User: The target is a rhodanese-like domain-containing protein from Heliorestis: MDLQFFMTVSGTLVIVYIALRYYMGWDLPTITNEQASPLLKGKGSAIILDIRSKEEYKAQRAKNAINIPVKELPQRIEELRKYEDKLIIVMDQKGLGSKKVVRTLIKKDFPYVASFHHGFYA
The starting binder is a nanobody: QVQLQESGGGLVQAGGSLRLSCAASGNSYDLRYIGWYRQAPGKEREFVAAITLGGRTRYADSVKGRFTISRDNAKNTVYLQMNSLKPEDTAVYYCASGPVGYWGQGTQVTVSS
Where do they meet?

Expert: The site centres on target loop residue Y112, contacted by binder Y29, D30, R32 and Y33 in CDR1 and G98 and P99 in CDR3. CDR2 reaches target R81, E84, D109 and P111. Numbering is sequential along each chain and follows no antibody scheme. All structures and binding effects here are computed, not measured.

User: Which way does the binder replacement R56T shift affinity?

Expert: Downward; a large drop is predicted. Binder R56 lies against target R81 despite their shared positive charge, and with threonine the binder has no reliable placement. The long side chain's contact may outweigh the repulsion.

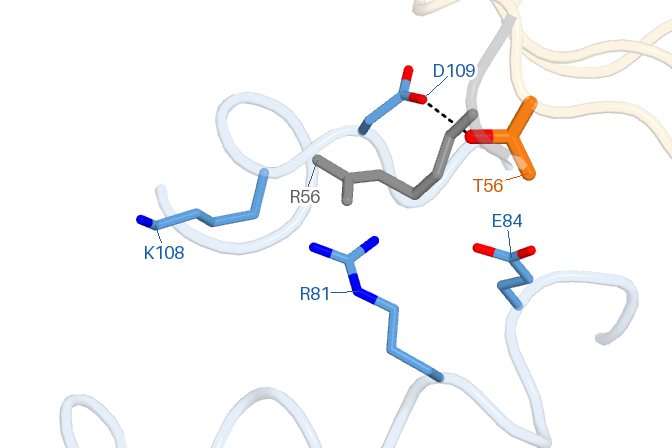
R56T beside target R81, E84, K108 and D109, with the old side chain gray, the new one orange and target residues blue. Throughout, dashed lines are the polar contacts of just the one model drawn; the description keeps to bonds found in a majority of the models.

User: Is D30N+R32K predicted to strengthen or weaken binding?

Expert: To weaken it greatly. Both original residues make backbone hydrogen bonds to target Y112, and R32 also bonds to the backbone of target P111. The mutant finds no clear fit. Lysine keeps the charge but may not replace arginine's broad hydrogen-bonding tip, though either replacement could be responsible.

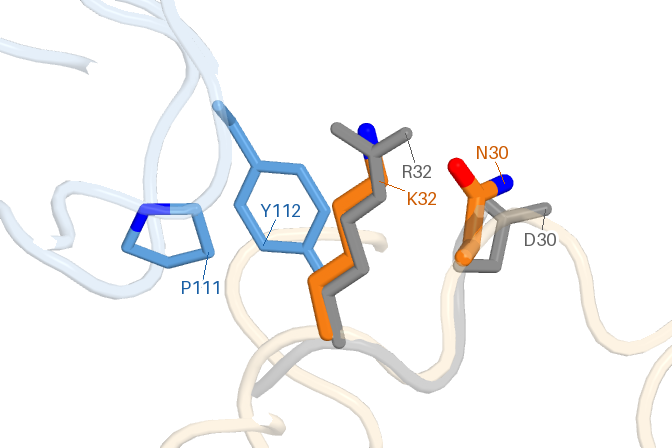
D30N+R32K overlaid on the earlier pose, near target P111 and Y112.

User: I'm thinking about Y33R+V100P. Worth it?

Expert: Probably not; binding is predicted to fall steeply. Binder R33 keeps tyrosine's partners and adds a salt bridge to target E84. A backbone hydrogen bond to target S45 shifts from binder P99 to P100, while binder R32 stops resting against target P111. These contacts don't readily explain so large a loss.

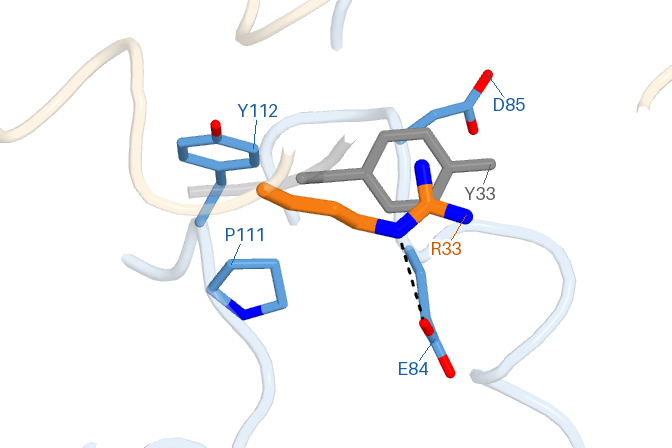
Y33R among target E84, D85, P111 and Y112.

User: Predict how P99D shifts affinity.

Expert: Downward; affinity likely drops sharply. Binder P99 nestles against target K86, L87 and Y112, with a backbone hydrogen bond to target S45. Aspartate leaves the docking uncertain, perhaps because it loosens the loop and puts charge beside nonpolar surfaces.

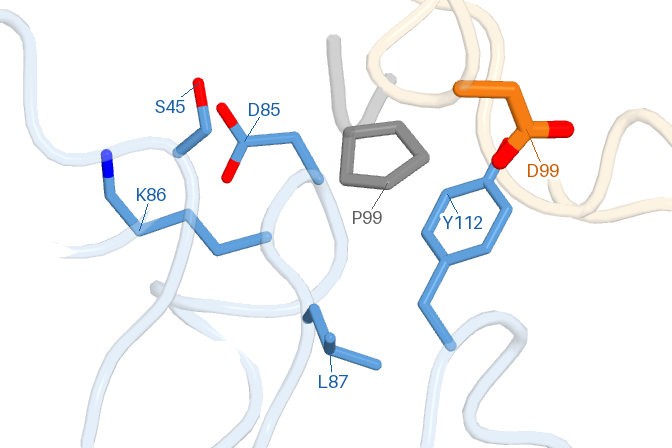
P99D overlaid on the earlier pose, near target S45, K86, L87 and Y112.

User: Does R32L strengthen or weaken binding?

Expert: It is predicted to weaken it severely. Arginine lies along target P111 and Y112, whereas leucine yields no dependable arrangement. Its shorter reach and lack of polar groups may both matter.

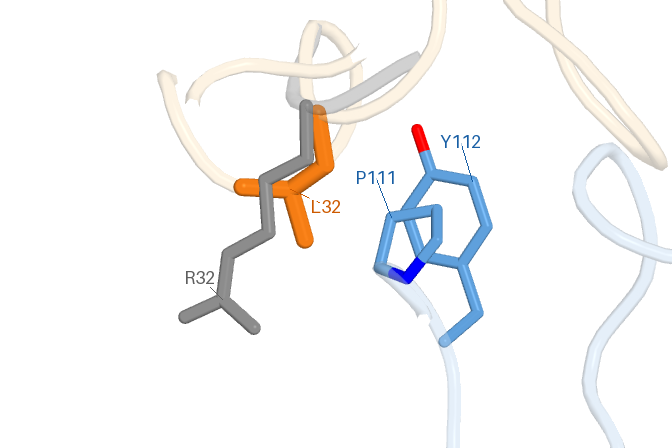
R32L overlaid on the earlier pose, beside target P111 and Y112.

User: Is L31G+G54S worth trying?

Expert: Probably not; a large loss is expected. Binder L31 only grazes target Y112, as binder G54 does target D109, yet the mutant has no settled position. Such light contacts don't explain this; altered loop shape might.

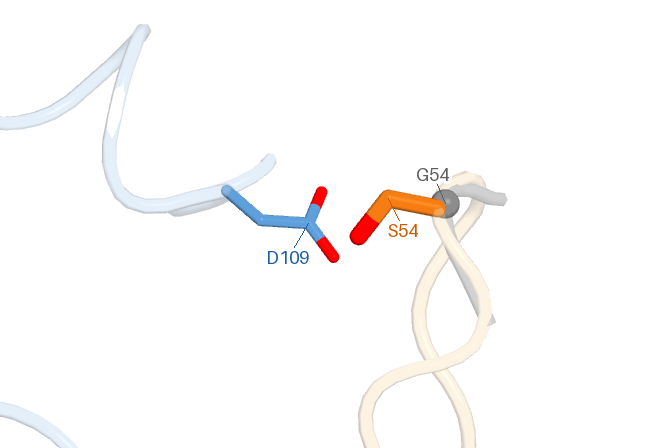
G54S overlaid on the earlier pose, next to target D109.

User: Which way does R58K+P99F move affinity?

Expert: Downward; affinity likely drops. Lysine loses arginine's salt bridge to target E84. Phenylalanine keeps proline's packing partners and reaches target L39, but loses the hydrogen bond to target S45. Binder Y29 and R32 also lose hydrogen bonds. The extra packing apparently fails to compensate, though the two replacements' effects can't be separated.

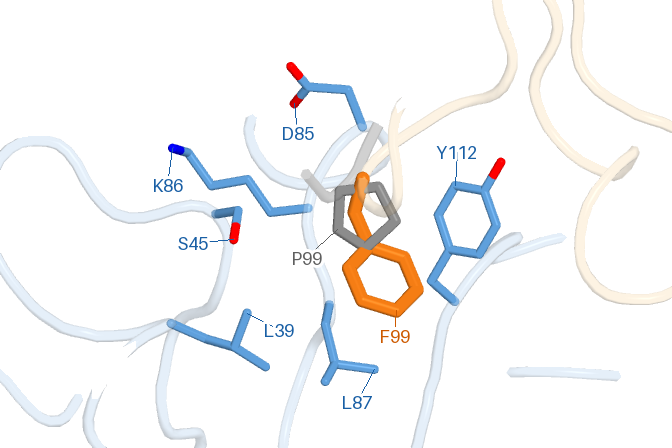
P99F among target L39, S45, K86, L87 and Y112.

User: Should G98I strengthen or weaken binding?

Expert: Predicted binding is far weaker. Binder G98 makes a backbone hydrogen bond to target Y112, and isoleucine gives no convincing complex. That close approach may leave no room for a branched side chain.

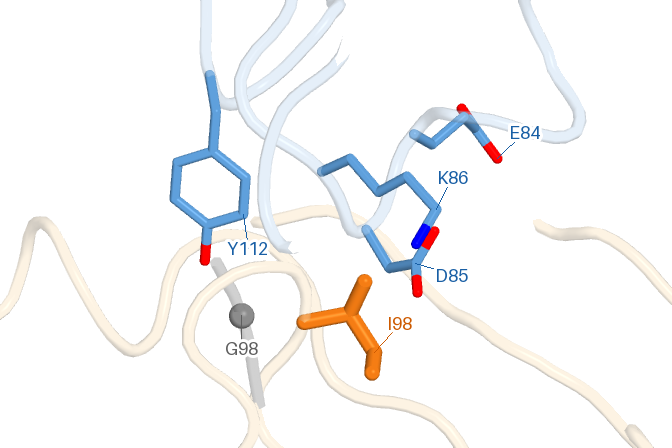
G98I overlaid on the earlier pose, near target E84, D85, K86 and Y112.

User: What about D30S? Worth it?

Expert: Probably, yes. A gain in binding is predicted, and this mutant becomes the incumbent, the design that further replacements build on. Serine keeps the backbone hydrogen bond to target Y112. Binder Y29 and R32 lose theirs, but Y29 gains contact with target helix residues I15, I18 and A19. A smaller, neutral neighbour may let its ring settle onto that hydrophobic patch.

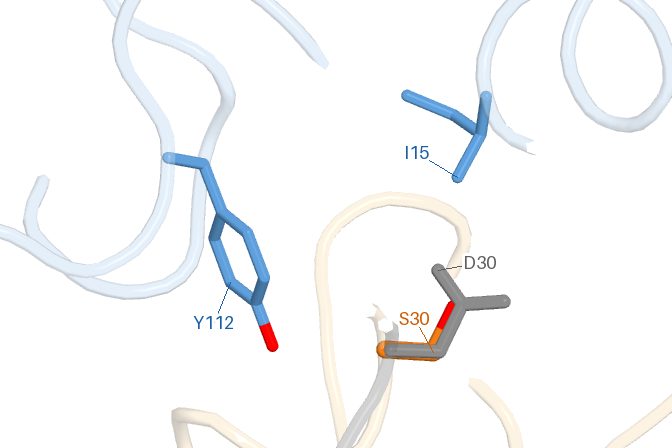
D30S near target I15 and Y112, with the old binder overlaid on the new pose.

User: Predict the direction for P99A+Y102F.

Expert: Downward, likely far below the incumbent. There, binder P99 touches target I15 as well as K86, L87 and Y112, while binder Y102 just brushes target T12. The mutant can't be placed reliably. Losing proline's ring is a plausible cause, but it isn't isolated.

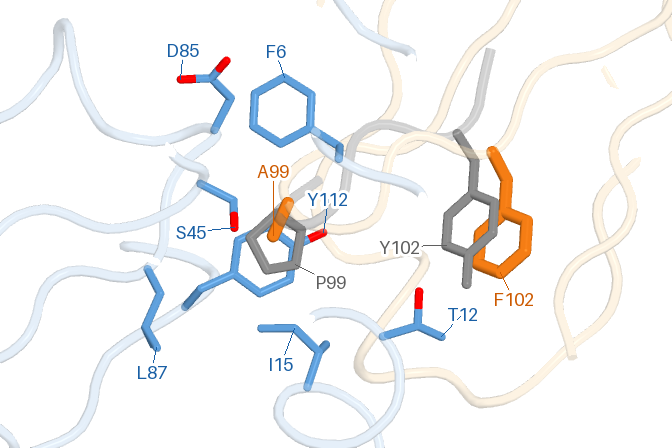
P99A+Y102F with target T12, I15, S45, L87 and Y112.

User: Is A50N+R58Y expected to strengthen or weaken binding?

Expert: To weaken it greatly. Binder A50 scarcely reaches target E84, while binder R58 forms a salt bridge with it and leans on target R81. No clear binding geometry emerges afterwards. Losing the charge pair or crowding position 50 could explain it.

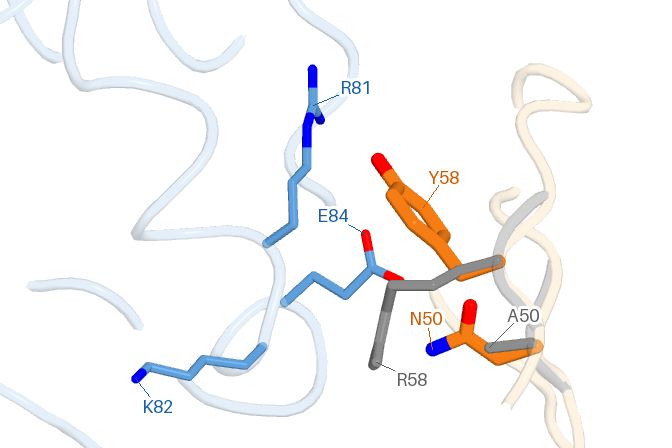
A50N+R58Y overlaid on the earlier pose, by target R81, K82 and E84.

User: I'm considering Y29F+L53S. Worth it?

Expert: Probably, yes. Binding is predicted to improve, and both replacements join D30S in the incumbent. Like tyrosine, binder F29 sits against target I15, I18, A19, Y22 and Y112, and binder R32 now also meets target Y22. Binder position 53 has no consistent contact before or after. Dropping the hydroxyl may suit this largely nonpolar patch, but L53S could contribute indirectly.

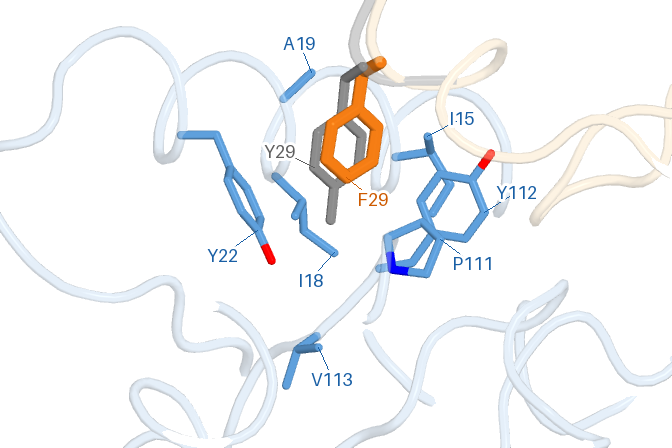
Y29F among target I15, I18, A19, Y22 and Y112.

User: Where does R58P+G98A send affinity?

Expert: Downward; a steep fall is likely. Binder R58 pairs with target E84 and now hydrogen-bonds to the backbone of target R81. Proline's side chain can do neither, and alanine adds bulk where binder G98 approaches target Y112. Either could account for the mutant's uncertain placement.

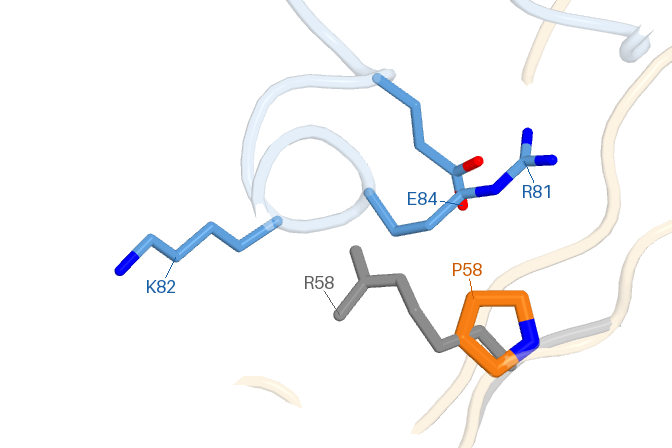
R58P overlaid on the earlier pose, by target R81, K82 and E84.

User: Does G98H strengthen or weaken binding?

Expert: It is predicted to weaken it sharply. Glycine's backbone bond to target Y112 gives way to an unresolved interface. As with isoleucine, this suggests a need for glycine's small size or backbone freedom.

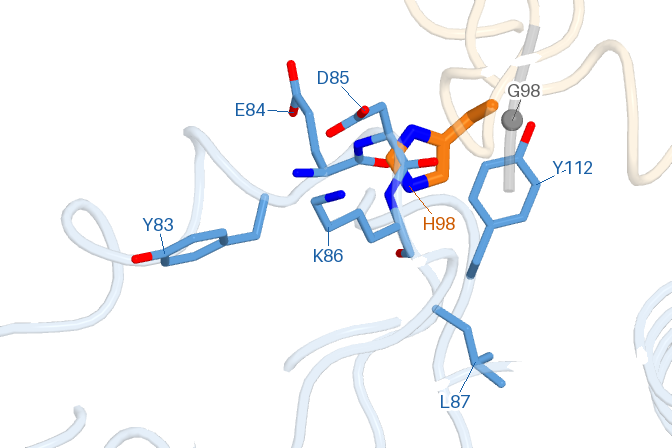
G98H overlaid on the earlier pose, near target D85, K86, L87 and Y112.

User: Would S30G+R32S be worthwhile?

Expert: Probably not; predicted binding falls a long way. Binder S30 bonds through its backbone to target Y112, and binder R32 spans target Y22, P111 and Y112. The mutant lacks a clear fit, possibly because serine is too short for that span or glycine slackens CDR1.

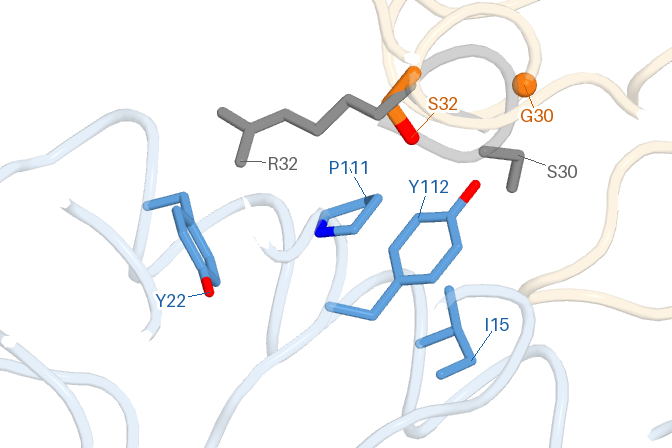
S30G+R32S overlaid on the earlier pose, with target I15, Y22, P111 and Y112.

User: Predict the shift for Y33R alone.

Expert: Downward; affinity likely drops heavily. Binder Y33 rests against target E84, D85, P111 and Y112, and arginine gives no trustworthy placement. Together with Y33R+V100P, this suggests that the ring's shape matters more than matching the nearby negative charges.

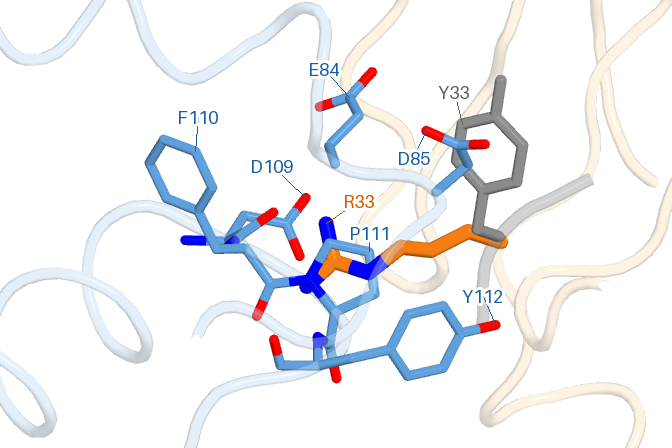
Y33R overlaid on the earlier pose, among target E84, D85, P111 and Y112.

User: Is R32V predicted to strengthen or weaken binding?

Expert: To weaken it greatly. Arginine covers target Y22, P111 and Y112, while the valine mutant has no well-defined docking. A short, branched side chain probably can't reach across them.

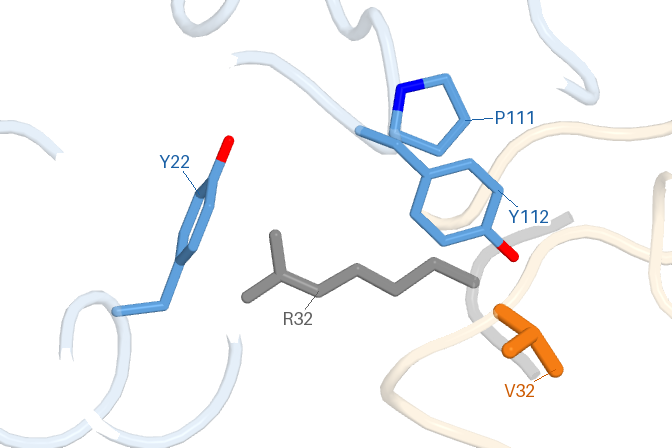
R32V overlaid on the earlier pose, beside target Y22, P111 and Y112.

User: How about R32I+V100F? Worth it?

Expert: Probably not; a large fall is predicted. Binder R32 contacts those same target residues and binder V100 touches target I15, but the mutant's position is unclear. Isoleucine may share valine's limited reach, and phenylalanine may crowd the target helix; neither effect is isolated.

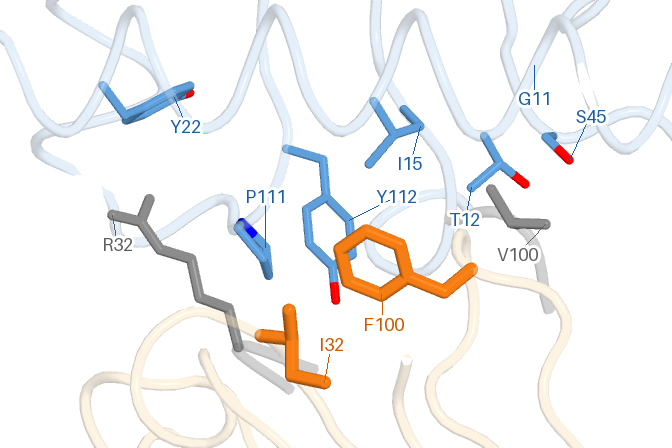
R32I+V100F overlaid on the earlier pose, with target I15, Y22, S45, P111 and Y112.

User: Which design comes out best?

Expert: The incumbent with Y29F+D30S+L53S: QVQLQESGGGLVQAGGSLRLSCAASGNSFSLRYIGWYRQAPGKEREFVAAITSGGRTRYADSVKGRFTISRDNAKNTVYLQMNSLKPEDTAVYYCASGPVGYWGQGTQVTVSS
It is predicted to bind far better than the start, though confidence in its modelled interface is moderate.

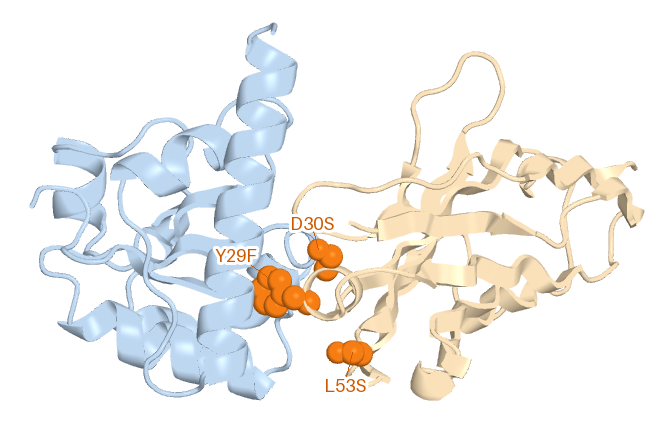
The final complex, target pale blue and binder pale orange, with the Y29F+D30S+L53S side chains as orange spheres.

User: What does this target want from a binder?

Expert: The predictions favor surrounding target Y112, with backbone hydrogen bonds from binder positions 30, 33 and 98, while covering the hydrophobic helix face at target I15, I18 and A19. In CDR1, that means an aromatic ring at 29, a small neutral serine at 30, a long arginine at 32 and tyrosine at 33. Binder F29 and S53 are supported only as a pair.

In CDR2, they favor arginines at 56 and 58, against target R81 and E84. In CDR3, they favor glycine at 98 and proline at 99. Avoid shortening the arginines, adding bulk at binder position 98, or trading the rings at 33 and 99 for charged side chains, even where a nearby target charge looks inviting.